Interviewer: What surface of the target does the binder cover?

Designer: The site is a helix and the neighbouring strands and loops of a DUF3012 domain-containing protein from Crocinitomicaceae. All structures and outcomes here come from computer prediction, not from experiment.

Interviewer: The target sequence is: MKKVILIAAVSMLALASCKKDYTCECTIDSEVYTYELKDVKKSDAKDACDAVGASWILAGGSCDFN

The starting binder, an antibody Fv with heavy (HC) and light (LC) chains each numbered sequentially, is: VH: EVQLVESGGGLVQPGGSLRLSCEASEITLSDYNLNWVRQAPGKGLEWVSIINVDGLTYYADSVKGRFTISRDNSKNTMYLQMNSLRAEDTAVYYCARYRGRIGLDFWGQGTLVTVSS VL: QSVLTQPPSVSAAPGQKVTISCSGSSSNTGFIFVSWYQQLPGTAPKLLIYDTKRYSSGIPDRFSGSKSGTSATLGITGLQTGDEADYYCGTFDFVNPRTVFGGGTKLTVL

Here is the predicted structure of the unmutated complex.
Amino acid sequence: MKKVILIAAVSMLALASCKKDYTCECTIDSEVYTYELKDVKKSDAKDACDAVGASWILAGGSCDFN
Amino acid sequence: EVQLVESGGGLVQPGGSLRLSCEASEITLSDYNLNWVRQAPGKGLEWVSIINVDGLTYYADSVKGRFTISRDNSKNTMYLQMNSLRAEDTAVYYCARYRGRIGLDFWGQGTLVTVSS
Amino acid sequence: QSVLTQPPSVSAAPGQKVTISCSGSSSNTGFIFVSWYQQLPGTAPKLLIYDTKRYSSGIPDRFSGSKSGTSATLGITGLQTGDEADYYCGTFDFVNPRTVFGGGTKLTVL
């Protein structure tokens, strides 16, 4: 059975004040690809970049969150 | 010349098990990301599983929990253990080398698995 | 989920040109690296094109690839009867880590 990690609730004020644009830069064979993560919370953007990064590692690349 | 040779296919009843092998020559399999791809008779290509150089594995949803990909570096051989086989698993199974942006650049000739009563 | 769509069939006369399209469902999956595979009758698939380049010098220069946005195209000029095959596009899905293939296109040379 899969376990879902419980995430602590964040207040509405904190959520509204934390949204910005972020980038996830992924590299393979010296080529760089950029995912733009617009108007999102930093924690959500980092989580998305980490998930995509795991996929890039499987393909032979890597990603950096900015 | 690089060769990938699959074996272990055959006729099996539903619920049965088979283990497929993919033996390589002229390359060291532990250096590459390796895949199983299947093709049901008269149908298109369907990705099944990958094992990366670090031993991480991923599976198609249709086979997850029933199939296990593995590698024996001392024999330069990749395996697919197939359990709880179903009629819809009937296909030619190919092993293939994944090269990142290049894709699947070497393929074996395939081995036929038939799941039938 | 990334779904690659190809026409089920195309046909043209010997010496003519044909294009085979491949389109995806999302720009953040599946179209970073697109490859084309040829499967001659009764044989295993083989890699023809990765991204926009021929895999090797053994692939005739009448095979070509292009990519724009979430769409890719295989072009074949100077068609020969030996080109009759199934053609598949494929890519890697970075959101759900796996190789995804198009449904395949059967090329008939009339």

Each variant is compared with the template, the best design so far. If we make LC p.Phe33His, do we lose affinity?

Designer: Yes, predicted affinity falls. Histidine keeps a ring at this CDR-L1 position but is smaller and more polar. Neither the starting design nor the variant docks reliably, so contacts cannot explain the loss.

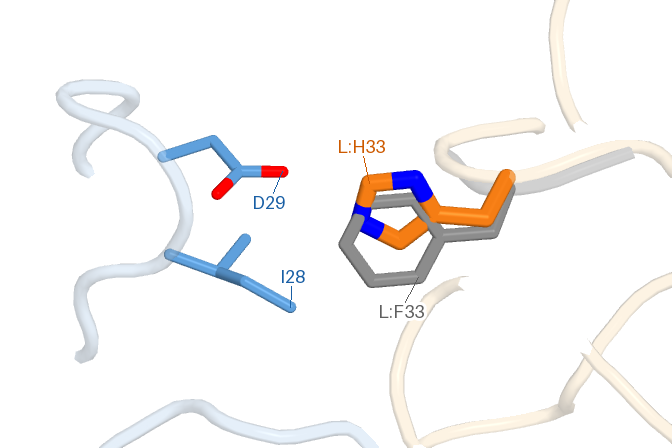
LC p.Phe33His near target Ile28 and Asp29, with the old binder overlaid on the new pose, the old side chain gray, the new one orange and target residues blue. Throughout, dashed lines are the polar contacts of just the one model drawn; a bond that most other predictions lack is treated as absent in the text.

Interviewer: Would you expect LC p.Phe94Val to destabilise the complex?

Designer: Yes, the complex is likely destabilised. Valine replaces a broad aromatic ring in CDR-L3 with a short, branched side chain. Losing hydrophobic surface may matter, but the binder's placement is uncertain before and after.

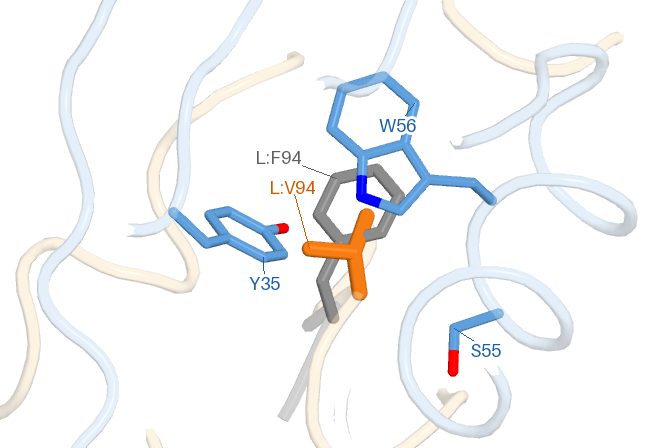
LC p.Phe94Val near target Tyr35, Ser55 and Trp56, with the old binder overlaid on the new pose.

Interviewer: Is HC p.Asn33Arg a neutral change as far as binding goes?

Designer: Yes, it is predicted to be neutral. A long, positive side chain replaces a small amide in CDR-H1, with no dependable pose for either. We keep the starting design.

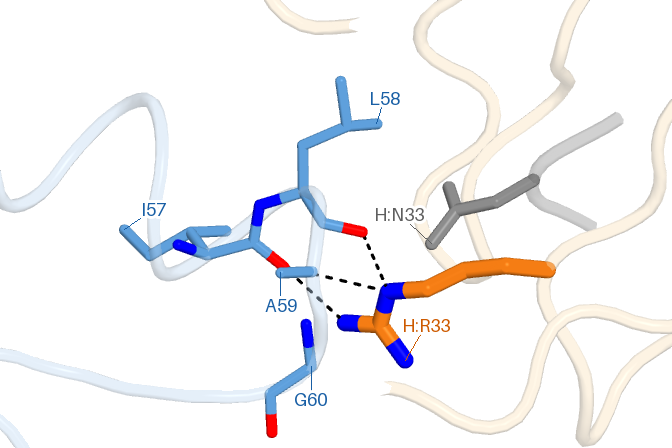
HC p.Asn33Arg beside target Ile57, Leu58, Ala59 and Gly60.

Interviewer: Does HC p.Tyr58Leu favour binding or disfavour it?

Designer: Neither, the model suggests. Leucine removes the ring and hydroxyl at this CDR-H2 position but is still fairly bulky. The docking remains unresolved, and tyrosine stays.

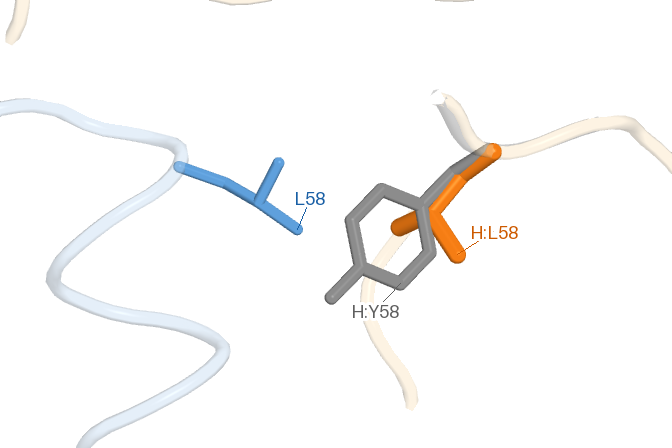
HC p.Tyr58Leu near target Leu58, with the old binder overlaid on the new pose.

Interviewer: Choose one label for HC p.Tyr58Ala: beneficial, detrimental, or neutral.

Designer: Beneficial, by prediction, and this becomes the template. The binder now takes a credible pose, in which the alanine just grazes Leu58 of the target helix. So slight a contact hardly explains the gain. Since leucine does not help here, I infer that removing bulk lets the antibody settle against the helix.

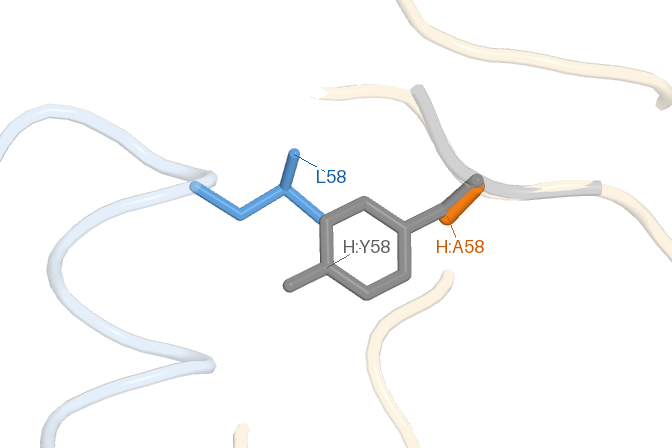
HC p.Tyr58Ala near target Leu58, with the old binder overlaid on the new pose.

Interviewer: What does LC p.Pro97Ala do to the binder's affinity?

Designer: It raises the predicted affinity, so we carry it forward. The proline in CDR-L3 rests against target Ser55 and Leu58, whereas alanine only brushes them. Meanwhile, LC Phe33 gains contact with target Glu31. Proline restricts the backbone, so replacing it may let the light-chain loops sit better overall.

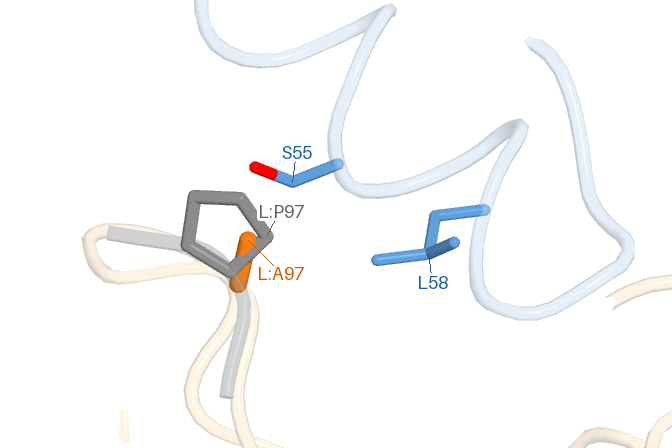
LC p.Pro97Ala beside target Ser55 and Leu58.

Interviewer: If we make HC p.Arg101Tyr, do we lose affinity?

Designer: No, affinity is expected to hold. The arginine in CDR-H3 lies against target Asp29 and Glu31, with a backbone hydrogen bond to the first and a salt bridge to the second. Tyrosine loses both bonds but still covers both residues. Positive charge suits this acidic patch, yet it seems dispensable. The template is unchanged.

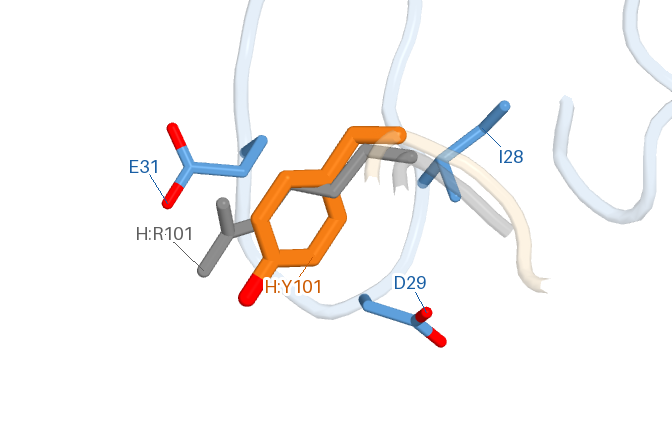
HC p.Arg101Tyr beside target Ile28, Asp29 and Glu31.

Interviewer: Would you expect LC p.Phe94Trp to destabilise the complex?

Designer: Yes, and the predicted loss is large. In the template, Phe94 nestles against target Ser55, Trp56 and Ala59, and its backbone hydrogen-bonds to Ser55. With tryptophan, the binder no longer docks convincingly. As the smaller valine also does worse, the site seems to need a particular shape, which the double ring may overfill.

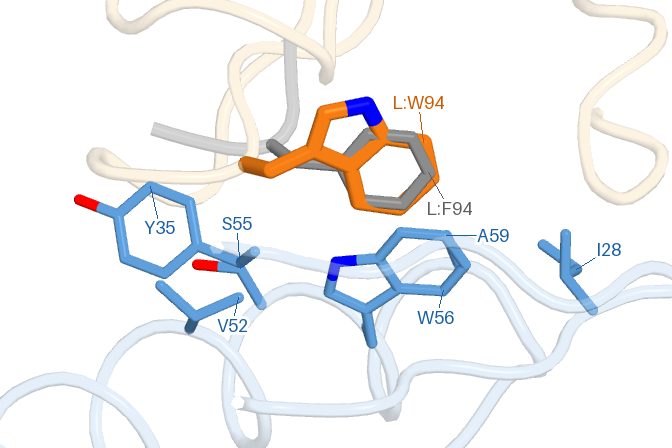
LC p.Phe94Trp among target Ile28, Tyr35, Val52, Ser55, Trp56 and Ala59.

Interviewer: Is HC p.Arg101Lys + LC p.Thr29Ser a neutral change for binding?

Designer: Yes, the pair is neutral in the model, and we leave it aside. Lysine reproduces arginine's contacts with target Asp29 and Glu31, including the salt bridge. In CDR-L1, serine lacks threonine's methyl group and has only a glancing contact with target Tyr35, where threonine sits snugly. HC Asn52 gains a hydrogen bond to the backbone of target Leu58. These effects may cancel, or each may be small.

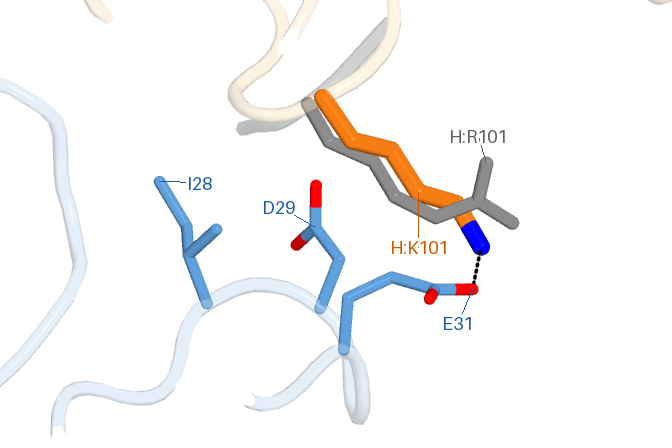
HC p.Arg101Lys beside target Ile28, Asp29 and Glu31.

Interviewer: Does LC p.Phe92Trp favour binding or disfavour it?

Designer: The prediction is that it disfavours it. Phe92 in CDR-L3 leans on target Ala59. Tryptophan keeps that contact, reaches Leu58 and hydrogen-bonds to Ser55 and its backbone. LC Asp93 and Ala97 also engage Ser55. However, LC Phe33 loses target Trp56, and LC Phe94 no longer presses against Ser55. The larger ring probably shifts its aromatic neighbours, at a cost the new bonds do not repay.

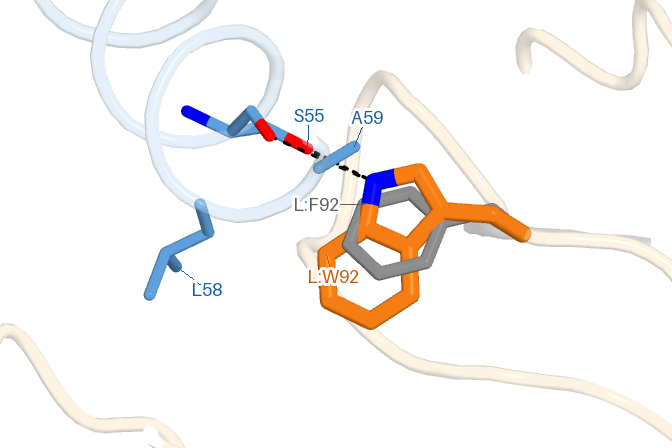
LC p.Phe92Trp beside target Ser55, Leu58 and Ala59.

Interviewer: Which label fits LC p.Phe94Leu: beneficial, detrimental, or neutral?

Designer: Detrimental, and strongly so in the prediction. The pose becomes unreliable, so the contacts Phe94 makes with target Ser55, Trp56 and Ala59 cannot be traced for leucine. With valine, tryptophan and leucine all worse, hydrophobicity alone looks insufficient. A single flat ring seems to match this face of the helix.

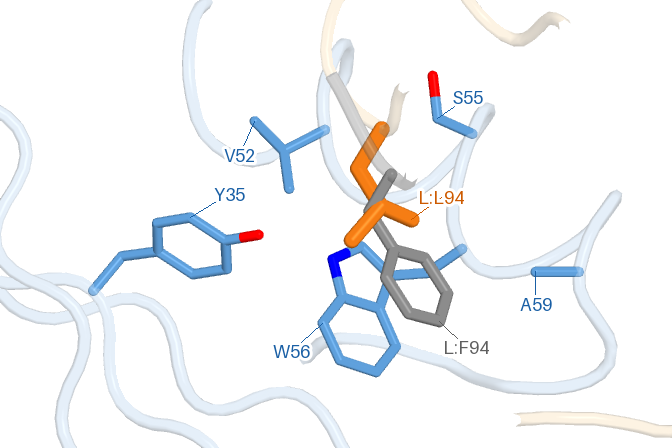
LC p.Phe94Leu among target Tyr35, Val52, Ser55, Trp56 and Ala59.

Interviewer: What does HC p.Asn33Ile do to affinity?

Designer: It raises it, according to the model, and joins the template. Asparagine hydrogen-bonds to the backbone of target Leu58 and Ala59. Isoleucine gives up those bonds and sits against Ala59. Burying a polar group means stripping away its water, so a compact nonpolar side chain may suit this hydrophobic helix end better. Arginine brings no gain here, though that comparison lacks a trustworthy pose.

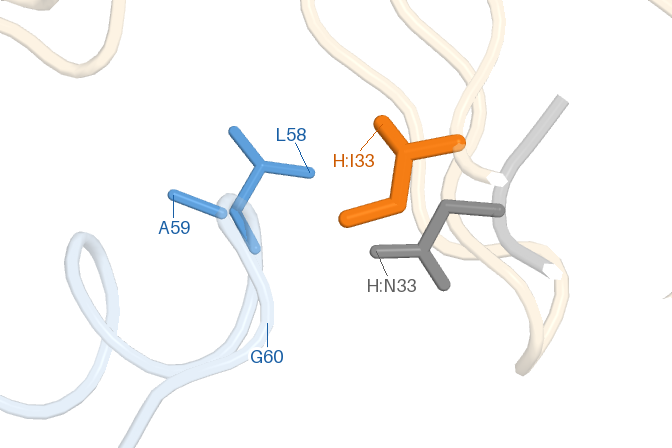
HC p.Asn33Ile beside target Leu58, Ala59 and Gly60.

Interviewer: If we make HC p.Arg101Lys + LC p.Val95Ile, do we lose affinity?

Designer: No, we are predicted to gain it, and both mutations enter the template. Lysine again preserves the contacts with target Asp29 and Glu31. In CDR-L3, Val95 only skims target Ser55, while the longer isoleucine reaches Tyr35 and forms a backbone hydrogen bond to Ser55. LC Phe94 picks up target Ile28, although LC Phe33 loses Trp56. CDR-L3 may now bridge helix and strands better, but neither mutation appears alone, so the credit belongs to the pair.

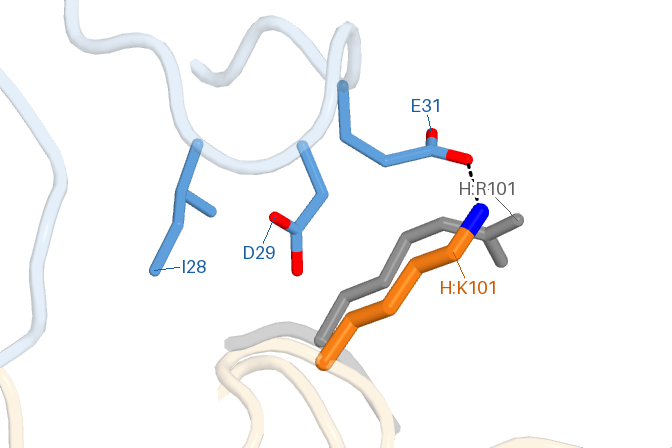
HC p.Arg101Lys beside target Ile28, Asp29 and Glu31.

Interviewer: Would you expect LC p.Ala97His to destabilise the complex?

Designer: Yes, it likely does. Both side chains contact target Ser55, but with histidine, LC Phe94 loses target Ile28 and LC Ile95 loses Tyr35. The ring may nudge CDR-L3 away from the strands. Alanine outperforms both proline and histidine, suggesting that this position needs something small that leaves the backbone free.

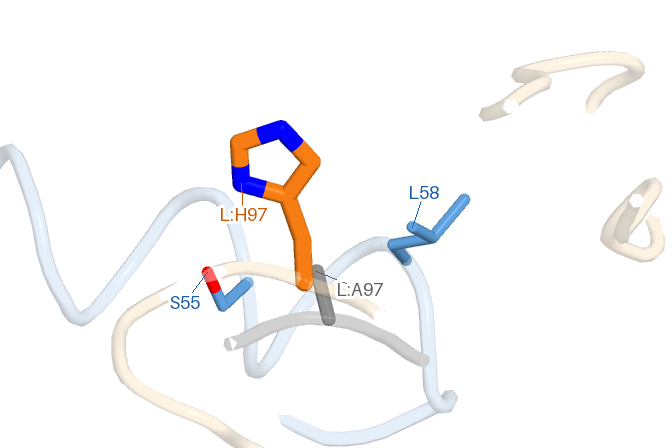
LC p.Ala97His beside target Ser55 and Leu58.

Interviewer: Is LC p.Gly30Asp neutral for binding?

Designer: Yes, it is computed to be neutral, and glycine stays. Glycine at this CDR-L1 position has no consistent target contact, and aspartate makes only faint ones with target Val4, Tyr33 and Tyr35. LC Phe94 and Ile95 again lose Ile28 and Tyr35, this time without a clear penalty. The contacts do not explain that, and it cautions against blaming those losses alone for the histidine result.

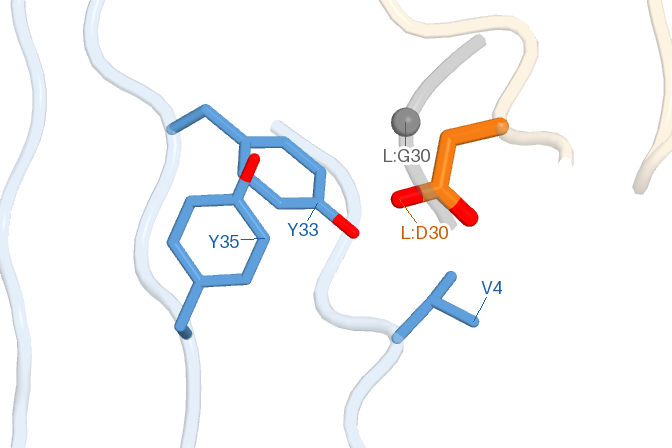
LC p.Gly30Asp near target Val4, Tyr33 and Tyr35, with the old binder overlaid on the new pose.

Interviewer: Which design is best overall?

Designer: The one combining HC p.Asn33Ile + p.Tyr58Ala + p.Arg101Lys with LC p.Val95Ile + p.Pro97Ala. It is predicted to bind far better than the start, with moderate confidence in the interface.

Its sequence is: VH: EVQLVESGGGLVQPGGSLRLSCEASEITLSDYILNWVRQAPGKGLEWVSIINVDGLTAYADSVKGRFTISRDNSKNTMYLQMNSLRAEDTAVYYCARYRGKIGLDFWGQGTLVTVSS VL: QSVLTQPPSVSAAPGQKVTISCSGSSSNTGFIFVSWYQQLPGTAPKLLIYDTKRYSSGIPDRFSGSKSGTSATLGITGLQTGDEADYYCGTFDFINARTVFGGGTKLTVL

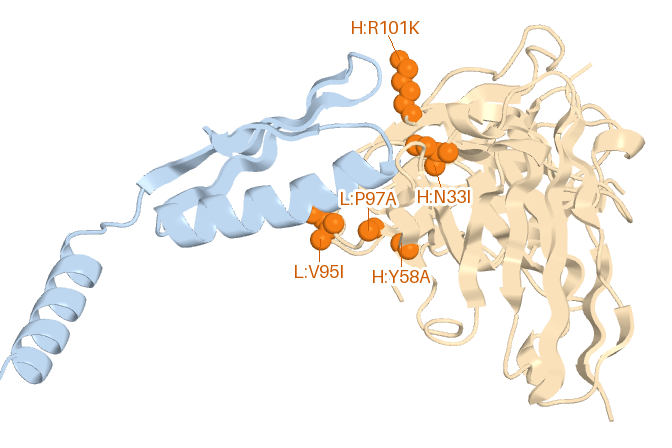
The whole final complex, with the target pale blue, the binder pale orange and side chains that differ from the start as orange spheres.

Interviewer: What does this target want from a binder?

Designer: The predictions favour nonpolar coverage of its helix. Target Ala59 is surrounded by HC Ile33 and Tyr98 and LC Phe92 and Phe94. HC Ile50 and Asn52 meet target Leu58, with Asn52 also hydrogen-bonding to the backbone of Ile57. LC Phe94 is the most sensitive position examined: it touches target Ile28, Trp56 and Ala59 and, like LC Ile95, makes a backbone hydrogen bond to Ser55.

The strands take hydrophobic side chains too, with LC Ile32 on target Tyr33 as well as the helix's Trp56, LC Phe33 on Ile28 and Glu31, and LC Ile95 on Tyr35. At the acidic Asp29 and Glu31, HC position 101 accepts lysine, arginine or tyrosine.

The predictions also favour alanine at HC position 58 and LC position 97. They argue against replacing LC Phe94, enlarging LC Phe92, or putting histidine at LC position 33 or 97. On this surface, a good fit appears to count for more than extra hydrogen bonds.